Engineer: The target is the Transcription regulator PadR N-terminal domain-containing protein from Archaea: MKRGRPVSSQIRQNIIEILYFLGKSYGYDIYKVYMAVFPKITMRSVYYQLRKGVELEELKVERVIKEKGNYSWGSEAEKIYYKLGANAKPSGDKRIREYLEKIGKHGKD

The starting design is a 93-residue minibinder: QDALLEVFLDEEAFGKALFDRLESNPDRPLEVFRAVAADFIRLIRRALRDSSAEGRRRTRRLRRLARRFAEEFEDEEEFREEVRRFRRALARQ

Modelled complex:
Amino acid sequence: MKRGRPVSSQIRQNIIEILYFLGKSYGYDIYKVYMAVFPKITMRSVYYQLRKGVELEELKVERVIKEKGNYSWGSEAEKIYYKLGANAKPSGDKRIREYLEKIGKHGKD
Amino acid sequence: QDALLEVFLDEEAFGKALFDRLESNPDRPLEVFRAVAADFIRLIRRALRDSSAEGRRRTRRLRRLARRFAEEFEDEEEFREEVRRFRRALARQ
Repeated sequence: MKRGRPVSSQIRQNIIEILYFLGKSYGYDIYKVYMAVFPKITMRSVYYQLRKGVELEELKVERVIKEKGNYSWGSEAEKIYYKLGANAKPSGDKRIREYLEKIGKHGKD
Repeated sequence: QDALLEVFLDEEAFGKALFDRLESNPDRPLEVFRAVAADFIRLIRRALRDSSAEGRRRTRRLRRLARRFAEEFEDEEEFREEVRRFRRALARQ
């Protein structure tokens, strides 16, 4: 029926925690960290919660870069970079810190 | 050089491209799915025409990535029919 879906605010809090350690990042990067540390979710869940976070000022769009590709499924896409917004309340979830140290990734812009 | 094939042989590049296209087209996710699925089938059929060890490696990598692509959507109800159709098409290759 479903794969043990966490509540929406919990997904968004997890994204806040990821961005707290990364500083700024784009959606696929956030998705990869999420999938390595937390229970599985979908790419669409991640971008829905990113948009919701921006609406709630927990996140902020840092910049948008247009990219072109040779795909029938989209010749152009926007690469949207996110950072924490004014209403973010990160706790410093150690699971993310530990993962990033394990793979050698610290404070990536 | 075939830029599309290079993306589909690089799981990182493919995942990034897929995410960006879904994020940029939130109202048309099935259109994105169908186009990506069609590209998988076309690229696998092309790789199968090369019977060398390299062709077999490409086919294996494309099939593996195609399975992960389908898995990304299998739990979302609006994609259930499309995922099933795609898996059948893969099995016929």

Where do they meet?

Analyst: The binder's second helix lies across target Tyr28, Tyr31, Met43 and Tyr47. On one side is a target loop carrying Tyr71 and Trp73; on the other, target Arg44 pairs with acidic binder residues. All structures and binding outcomes here are computed estimates, and none has been measured.

Engineer: Take the starting binder as the baseline. With glutamate 12 to aspartate, arginine 21 to tyrosine and valine 36 to isoleucine, is binding tightened or loosened?

Analyst: Seemingly neither, in the prediction, so the baseline stays. Asp12 keeps the salt bridge to target Lys32, and Ile36 still meets target Trp73. Tyr21 adds a backbone hydrogen bond to target Glu76, but losses elsewhere may offset it.

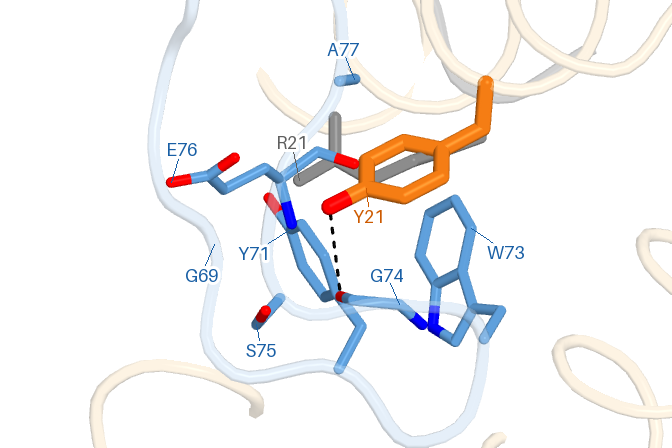
Arginine 21 to tyrosine beside target Tyr71, Trp73 and Glu76, with the old side chain gray, the new orange and the target blue. These views use one predicted model apiece and draw its polar contacts as dashes; some don't hold up in repeat predictions, and the text doesn't count them.

Engineer: Evaluate lysine 16 to proline, alanine 17 to glycine and glutamate 76 to alanine: better, worse or equivalent?

Analyst: A much worse predicted binder. The salt bridges to target Glu67 and Arg44 from positions 16 and 76 disappear, and the pose shifts. Adjacent proline and glycine probably destabilize the second helix.

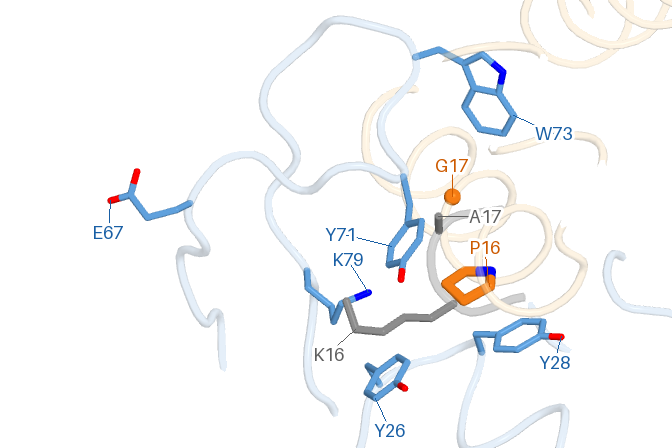
Lysine 16 to proline and alanine 17 to glycine, near target Tyr28, Glu67 and Trp73.

Engineer: Do glutamate 12 to isoleucine and glutamate 23 to aspartate reduce affinity?

Analyst: Yes, predicted affinity falls sharply, and no reliable pose emerges. Isoleucine cannot pair with target Lys32, and aspartate may be too short for Glu23's hydrogen bond to target Tyr82.

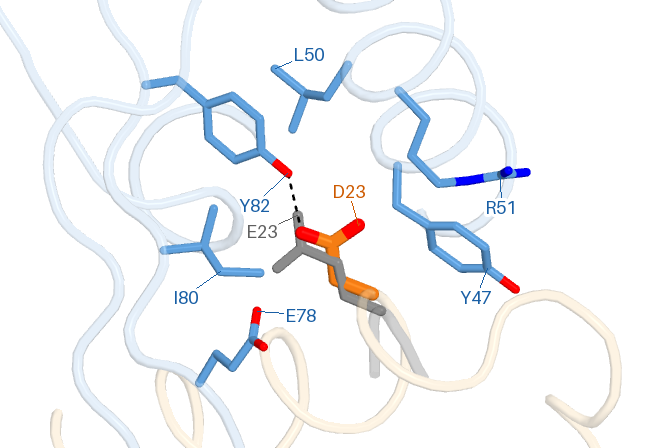
Glutamate 23 to aspartate, near target Tyr47, Ile80 and Tyr82.

Engineer: Your verdict on arginine 21 to tryptophan with glutamate 72 to aspartate: help, hindrance or neither?

Analyst: A predicted hindrance. Trp21 lies along the target loop but loses the hydrogen bond to its Gly74 backbone. The shorter Asp72 gives up hydrogen bonds to target Tyr31 and the Met43 backbone.

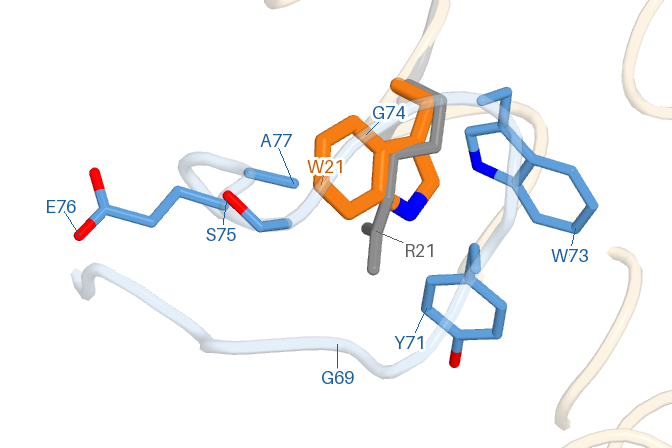
Arginine 21 to tryptophan, near target Tyr71, Trp73 and Gly74.

Engineer: Which way would lysine 16 to histidine with alanine 35 to glycine move binding?

Analyst: Upward, as modelled, and this design becomes the baseline. His16 still rests against target Tyr26, Tyr28 and Lys79. It gives up the salt bridge to target Glu67, but shedding a positive charge beside Lys79 may compensate. Gly35 only grazes target Trp73, and its share is unclear.

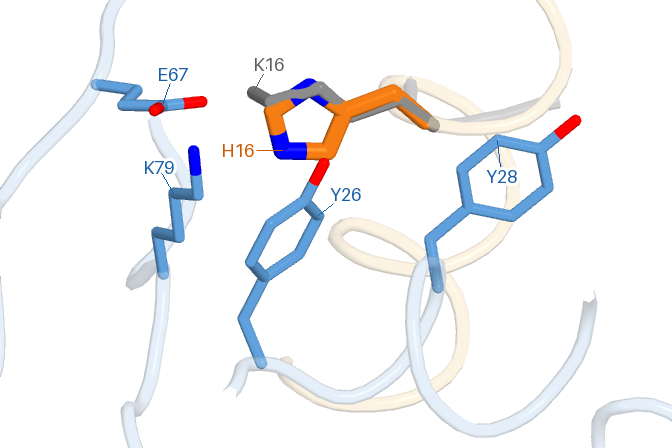
Lysine 16 to histidine, among target Tyr26, Tyr28, Glu67 and Lys79.

Engineer: Claim: leucine 4 to glutamate, glutamate 12 to tyrosine and glutamate 76 to arginine beat the baseline. Agree?

Analyst: Disagree; predicted binding is far worse, in a different pose. Glu4 still touches target Tyr71, but Tyr12 loses the bridge to target Lys32. Arg76 puts a like charge beside target Arg44, probably turning attraction into repulsion.

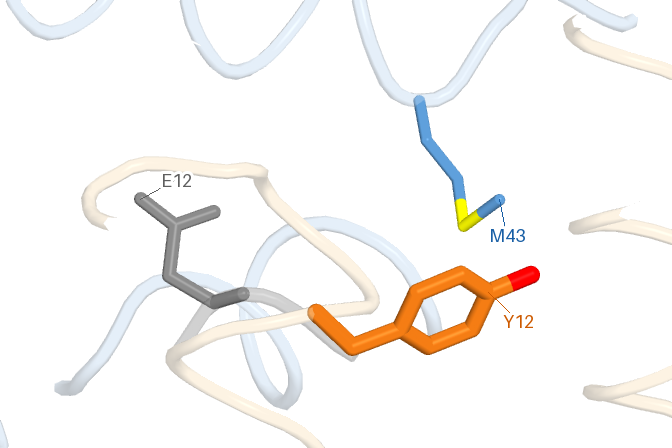
Glutamate 12 to tyrosine with target Met43, the old binder laid onto the new pose.

Engineer: With leucine 4 to glutamate, phenylalanine 8 to leucine and glutamate 23 to aspartate, is binding tighter or looser?

Analyst: Far looser, by the look of the prediction, with no dependable placement. Binder Leu4 and Phe8 normally cover target Tyr71 and Trp73, which a charge and a smaller side chain may do poorly. Position 23 is also shortened again.

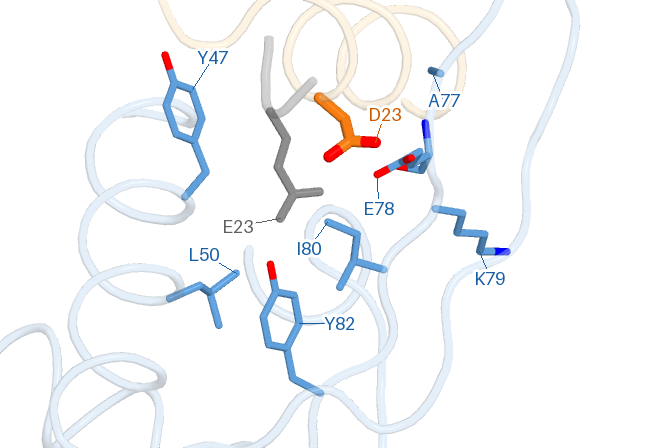
Glutamate 23 to aspartate near target Tyr47 and Tyr82, the variant laid onto the earlier pose.

Engineer: How do you rate leucine 18 to lysine, phenylalanine 19 to tyrosine and glutamate 76 to leucine?

Analyst: A far worse binder, as computed. Lys18 sets a charge against the target's greasy Met43, Tyr19 loses contact with target Tyr31, and Leu76 cannot form a salt bridge with target Arg44. Any of these could contribute.

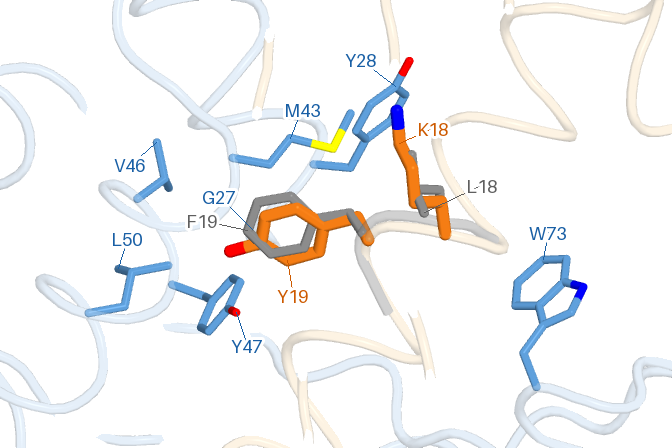
Phenylalanine 19 to tyrosine and leucine 18 to lysine, near target Tyr28, Met43 and Tyr47.

Engineer: Do phenylalanine 8 to tryptophan and leucine 22 to lysine lower affinity?

Analyst: Yes, expected affinity drops steeply, and the pose is uncertain. Tryptophan may crowd target Trp73, while lysine brings charge where Leu22 lies against target Met43 and Tyr47.

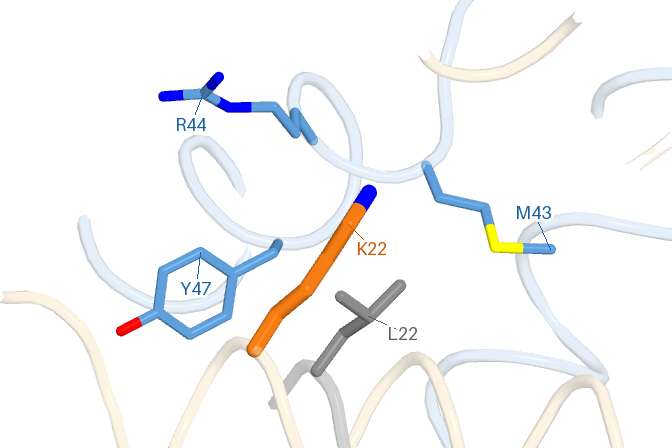
Leucine 22 to lysine, near target Met43, Arg44 and Tyr47.

Engineer: Are glutamate 12 to arginine and glutamate 72 to aspartate a help or a hindrance?

Analyst: A large predicted hindrance, with no credible docking. Arginine could repel target Lys32, Glu12's partner, and aspartate probably falls short of target Tyr31 again.

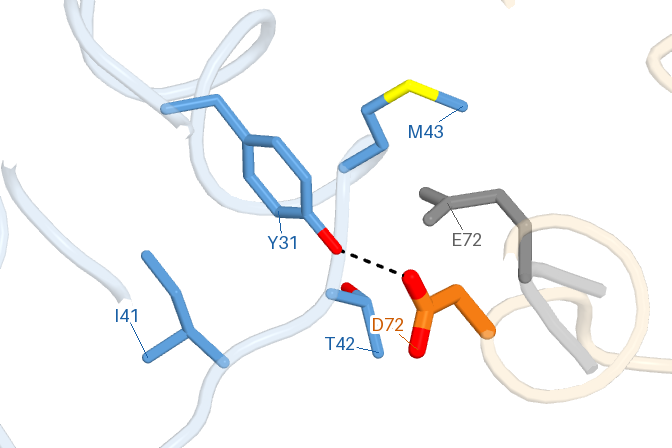
Glutamate 72 to aspartate, near target Tyr31, Thr42 and Met43.

Engineer: Where would glutamate 11 to arginine, aspartate 20 to arginine and leucine 22 to alanine send binding?

Analyst: Steeply downward, in the model. Arg20 removes a like charge near target Glu67, but neither arginine makes much contact. Ala22 keeps target Tyr47 and loses Met43, perhaps leaving a gap.

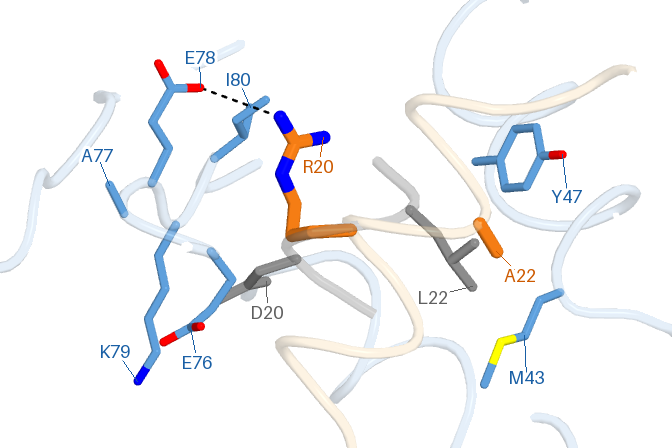
Aspartate 20 to arginine and leucine 22 to alanine, near target Met43, Tyr47 and Glu78.

Engineer: Claim: leucine 4 to arginine, glutamate 11 to valine and glutamate 78 to lysine improve on the baseline. Agree?

Analyst: Disagree; the predicted binding is much worse, with no trustworthy pose. Lysine replaces an acid paired with target Arg44, inviting repulsion, and arginine replaces the leucine against target Tyr71. Binder Glu11 has little contact to lose.

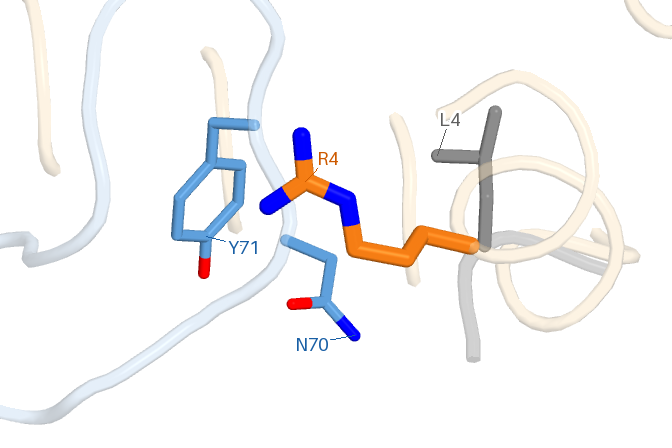
Leucine 4 to arginine, beside target Asn70 and Tyr71.

Engineer: Do phenylalanine 8 to glutamate and glutamate 23 to leucine tighten or loosen binding?

Analyst: They loosen it greatly in the prediction, and the pose moves. Glu8 lets go of target Trp73. Leu23 meets target Tyr47, Arg51 and Ile80, but its side chain cannot hydrogen bond to Tyr82.

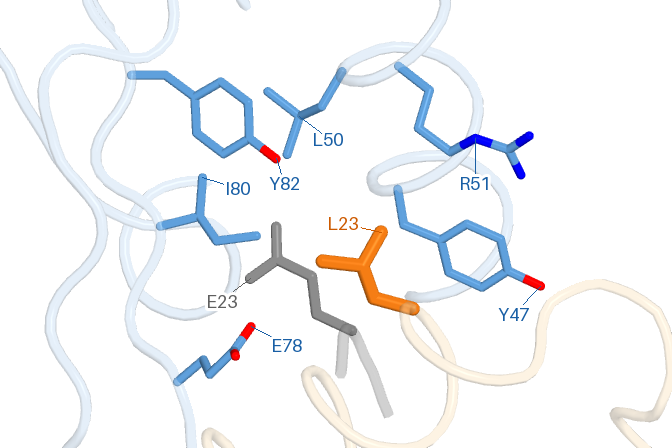
Glutamate 23 to leucine, near target Tyr47, Arg51, Ile80 and Tyr82.

Engineer: Evaluate glycine 15 to tyrosine, histidine 16 to leucine and aspartate 20 to tryptophan.

Analyst: A much worse predicted binder. Tyr15 gains target Tyr28 and Met43, and Trp20 gains target Glu78 and Ile80. However, Leu16 loses target Tyr28, and binder Arg21 loses target Tyr71 and Gly74. The added bulk may disturb the helix's seating.

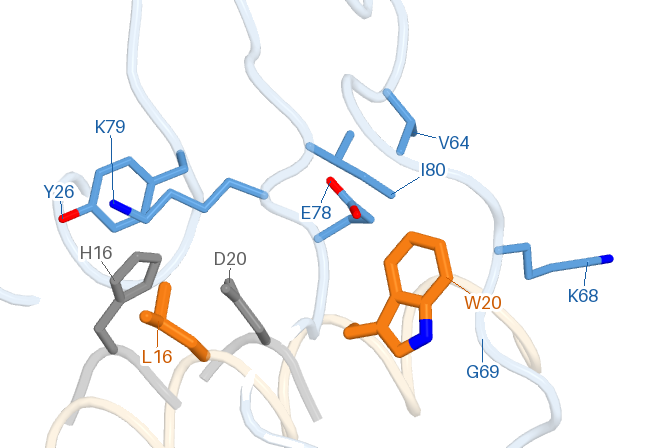
Aspartate 20 to tryptophan and histidine 16 to leucine, near target Tyr26, Glu78 and Ile80.

Engineer: Do aspartate 20 to leucine, proline 29 to glutamate and glutamate 72 to glutamine reduce affinity?

Analyst: No, predicted affinity increases, and this design is the new baseline. Leu20 trades a like charge near target Glu67 for packing against target Glu78 and Lys79, and binder His16 now hydrogen bonds to Glu67. Where proline only touches target Arg44, Glu29 adds a salt bridge, plus hydrogen bonds to target Tyr47 and Tyr48. Gln72 keeps glutamate's length and hydrogen bonds. No substitution can be credited alone.

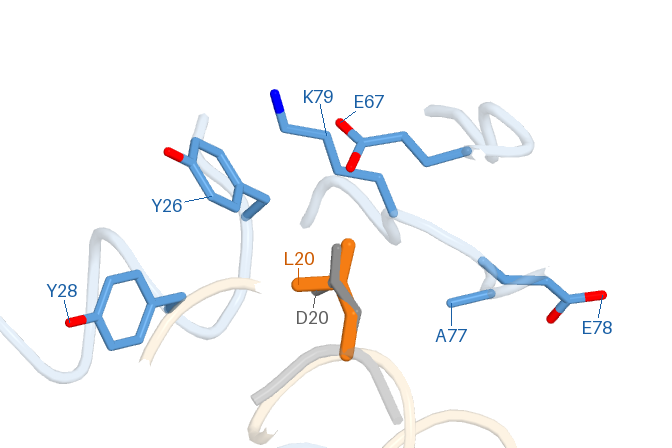
Aspartate 20 to leucine, near target Glu67, Glu78 and Lys79.

Engineer: What is your verdict on alanine 17 to methionine with phenylalanine 79 to tyrosine?

Analyst: A major hindrance, as modelled. Met17 keeps alanine's partners, target Tyr71 and Trp73, while Tyr79 largely leaves target Arg44, and binder His16 loses its hydrogen bond. These changes don't fully explain so large a drop.

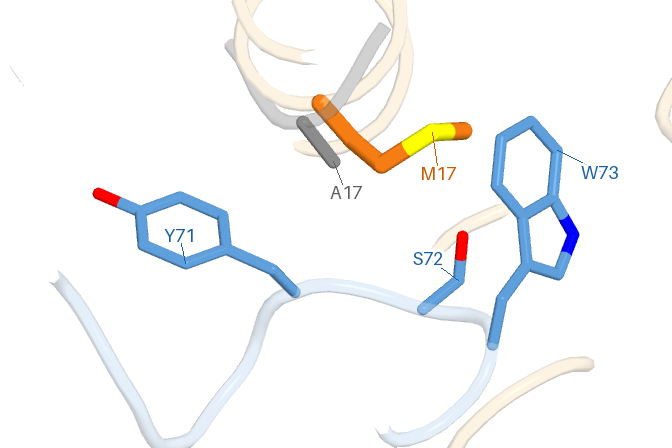
Alanine 17 to methionine, beside target Tyr71, Ser72 and Trp73.

Engineer: In what direction would phenylalanine 19 to asparagine with arginine 21 to leucine move binding?

Analyst: Far downward, by prediction. Phe19 fills a pocket of target Gly27, Tyr28, Tyr31, Met43, Val46 and Tyr47, whereas small, polar Asn19 reaches only Tyr28. Leu21 retains only target Trp73 and loses the backbone hydrogen bond.

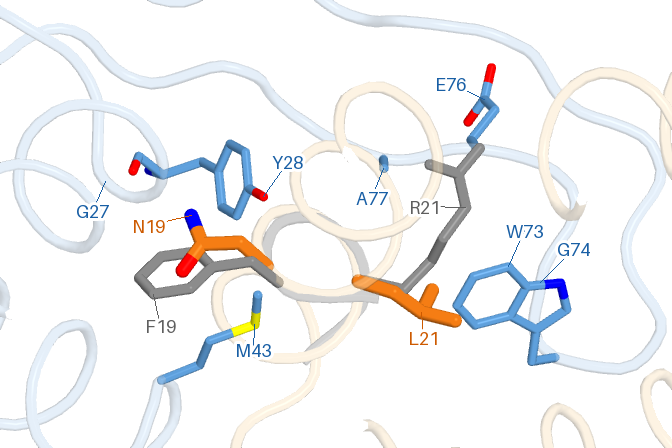
Arginine 21 to leucine and phenylalanine 19 to asparagine, near target Tyr28, Met43 and Trp73.

Engineer: Claim: phenylalanine 19 to tyrosine with leucine 20 to tyrosine beats the baseline. Agree?

Analyst: Disagree; it is expected to bind far worse. Tyr19 again loses target Tyr31, suggesting that the pocket accommodates a hydroxyl poorly. Tyr20 swaps target Lys79 for Ala77, and binder His16 loses its bond to target Glu67.

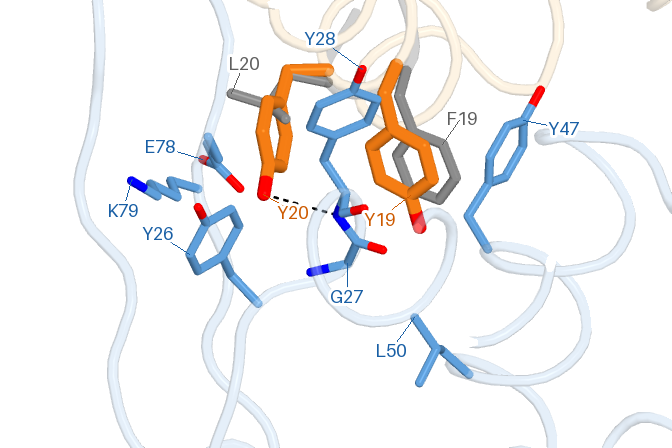
Phenylalanine 19 to tyrosine and leucine 20 to tyrosine, near target Tyr28, Tyr47 and Glu78.

Engineer: Which design is best overall?

Analyst: The one carrying His16, Leu20, Glu29, Gly35 and Gln72, with a confidently modelled interface and far better predicted binding than the start: QDALLEVFLDEEAFGHALFLRLESNPDRELEVFRGVAADFIRLIRRALRDSSAEGRRRTRRLRRLARRFAEQFEDEEEFREEVRRFRRALARQ

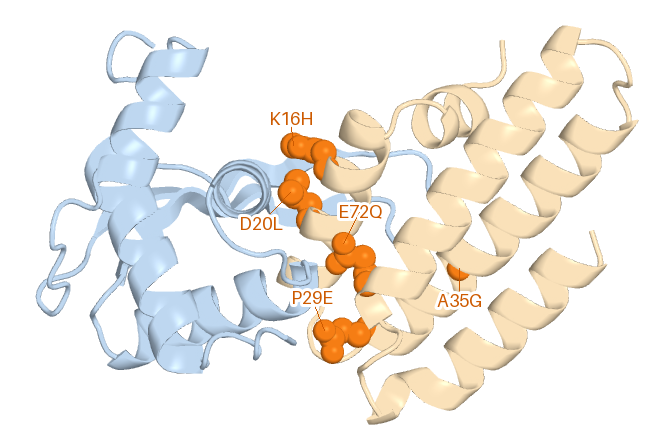
The final complex, with the target pale blue, the binder pale orange and the substituted side chains as orange spheres.

Engineer: So what does this target want from a binder?

Analyst: The predictions favor Phe19 in the central pocket, with leucines at binder positions 18, 20 and 22 and His16 nearby. Binder Leu4, Phe8, Ala17 and Arg21 hold the target's Tyr71 and Trp73 loop. Acids at 29, 76 and 78 suit target Arg44, and one at 12 suits target Lys32. Binder Glu23 and Gln72 have the reach to hydrogen bond to target Tyr82 and Tyr31.

The predictions disfavor shortening those two, placing positive charges opposite Arg44 or Lys32, making hydrophobic contacts polar, and breaking or crowding the second helix. Because the substitutions come in groups, each preference remains an inference.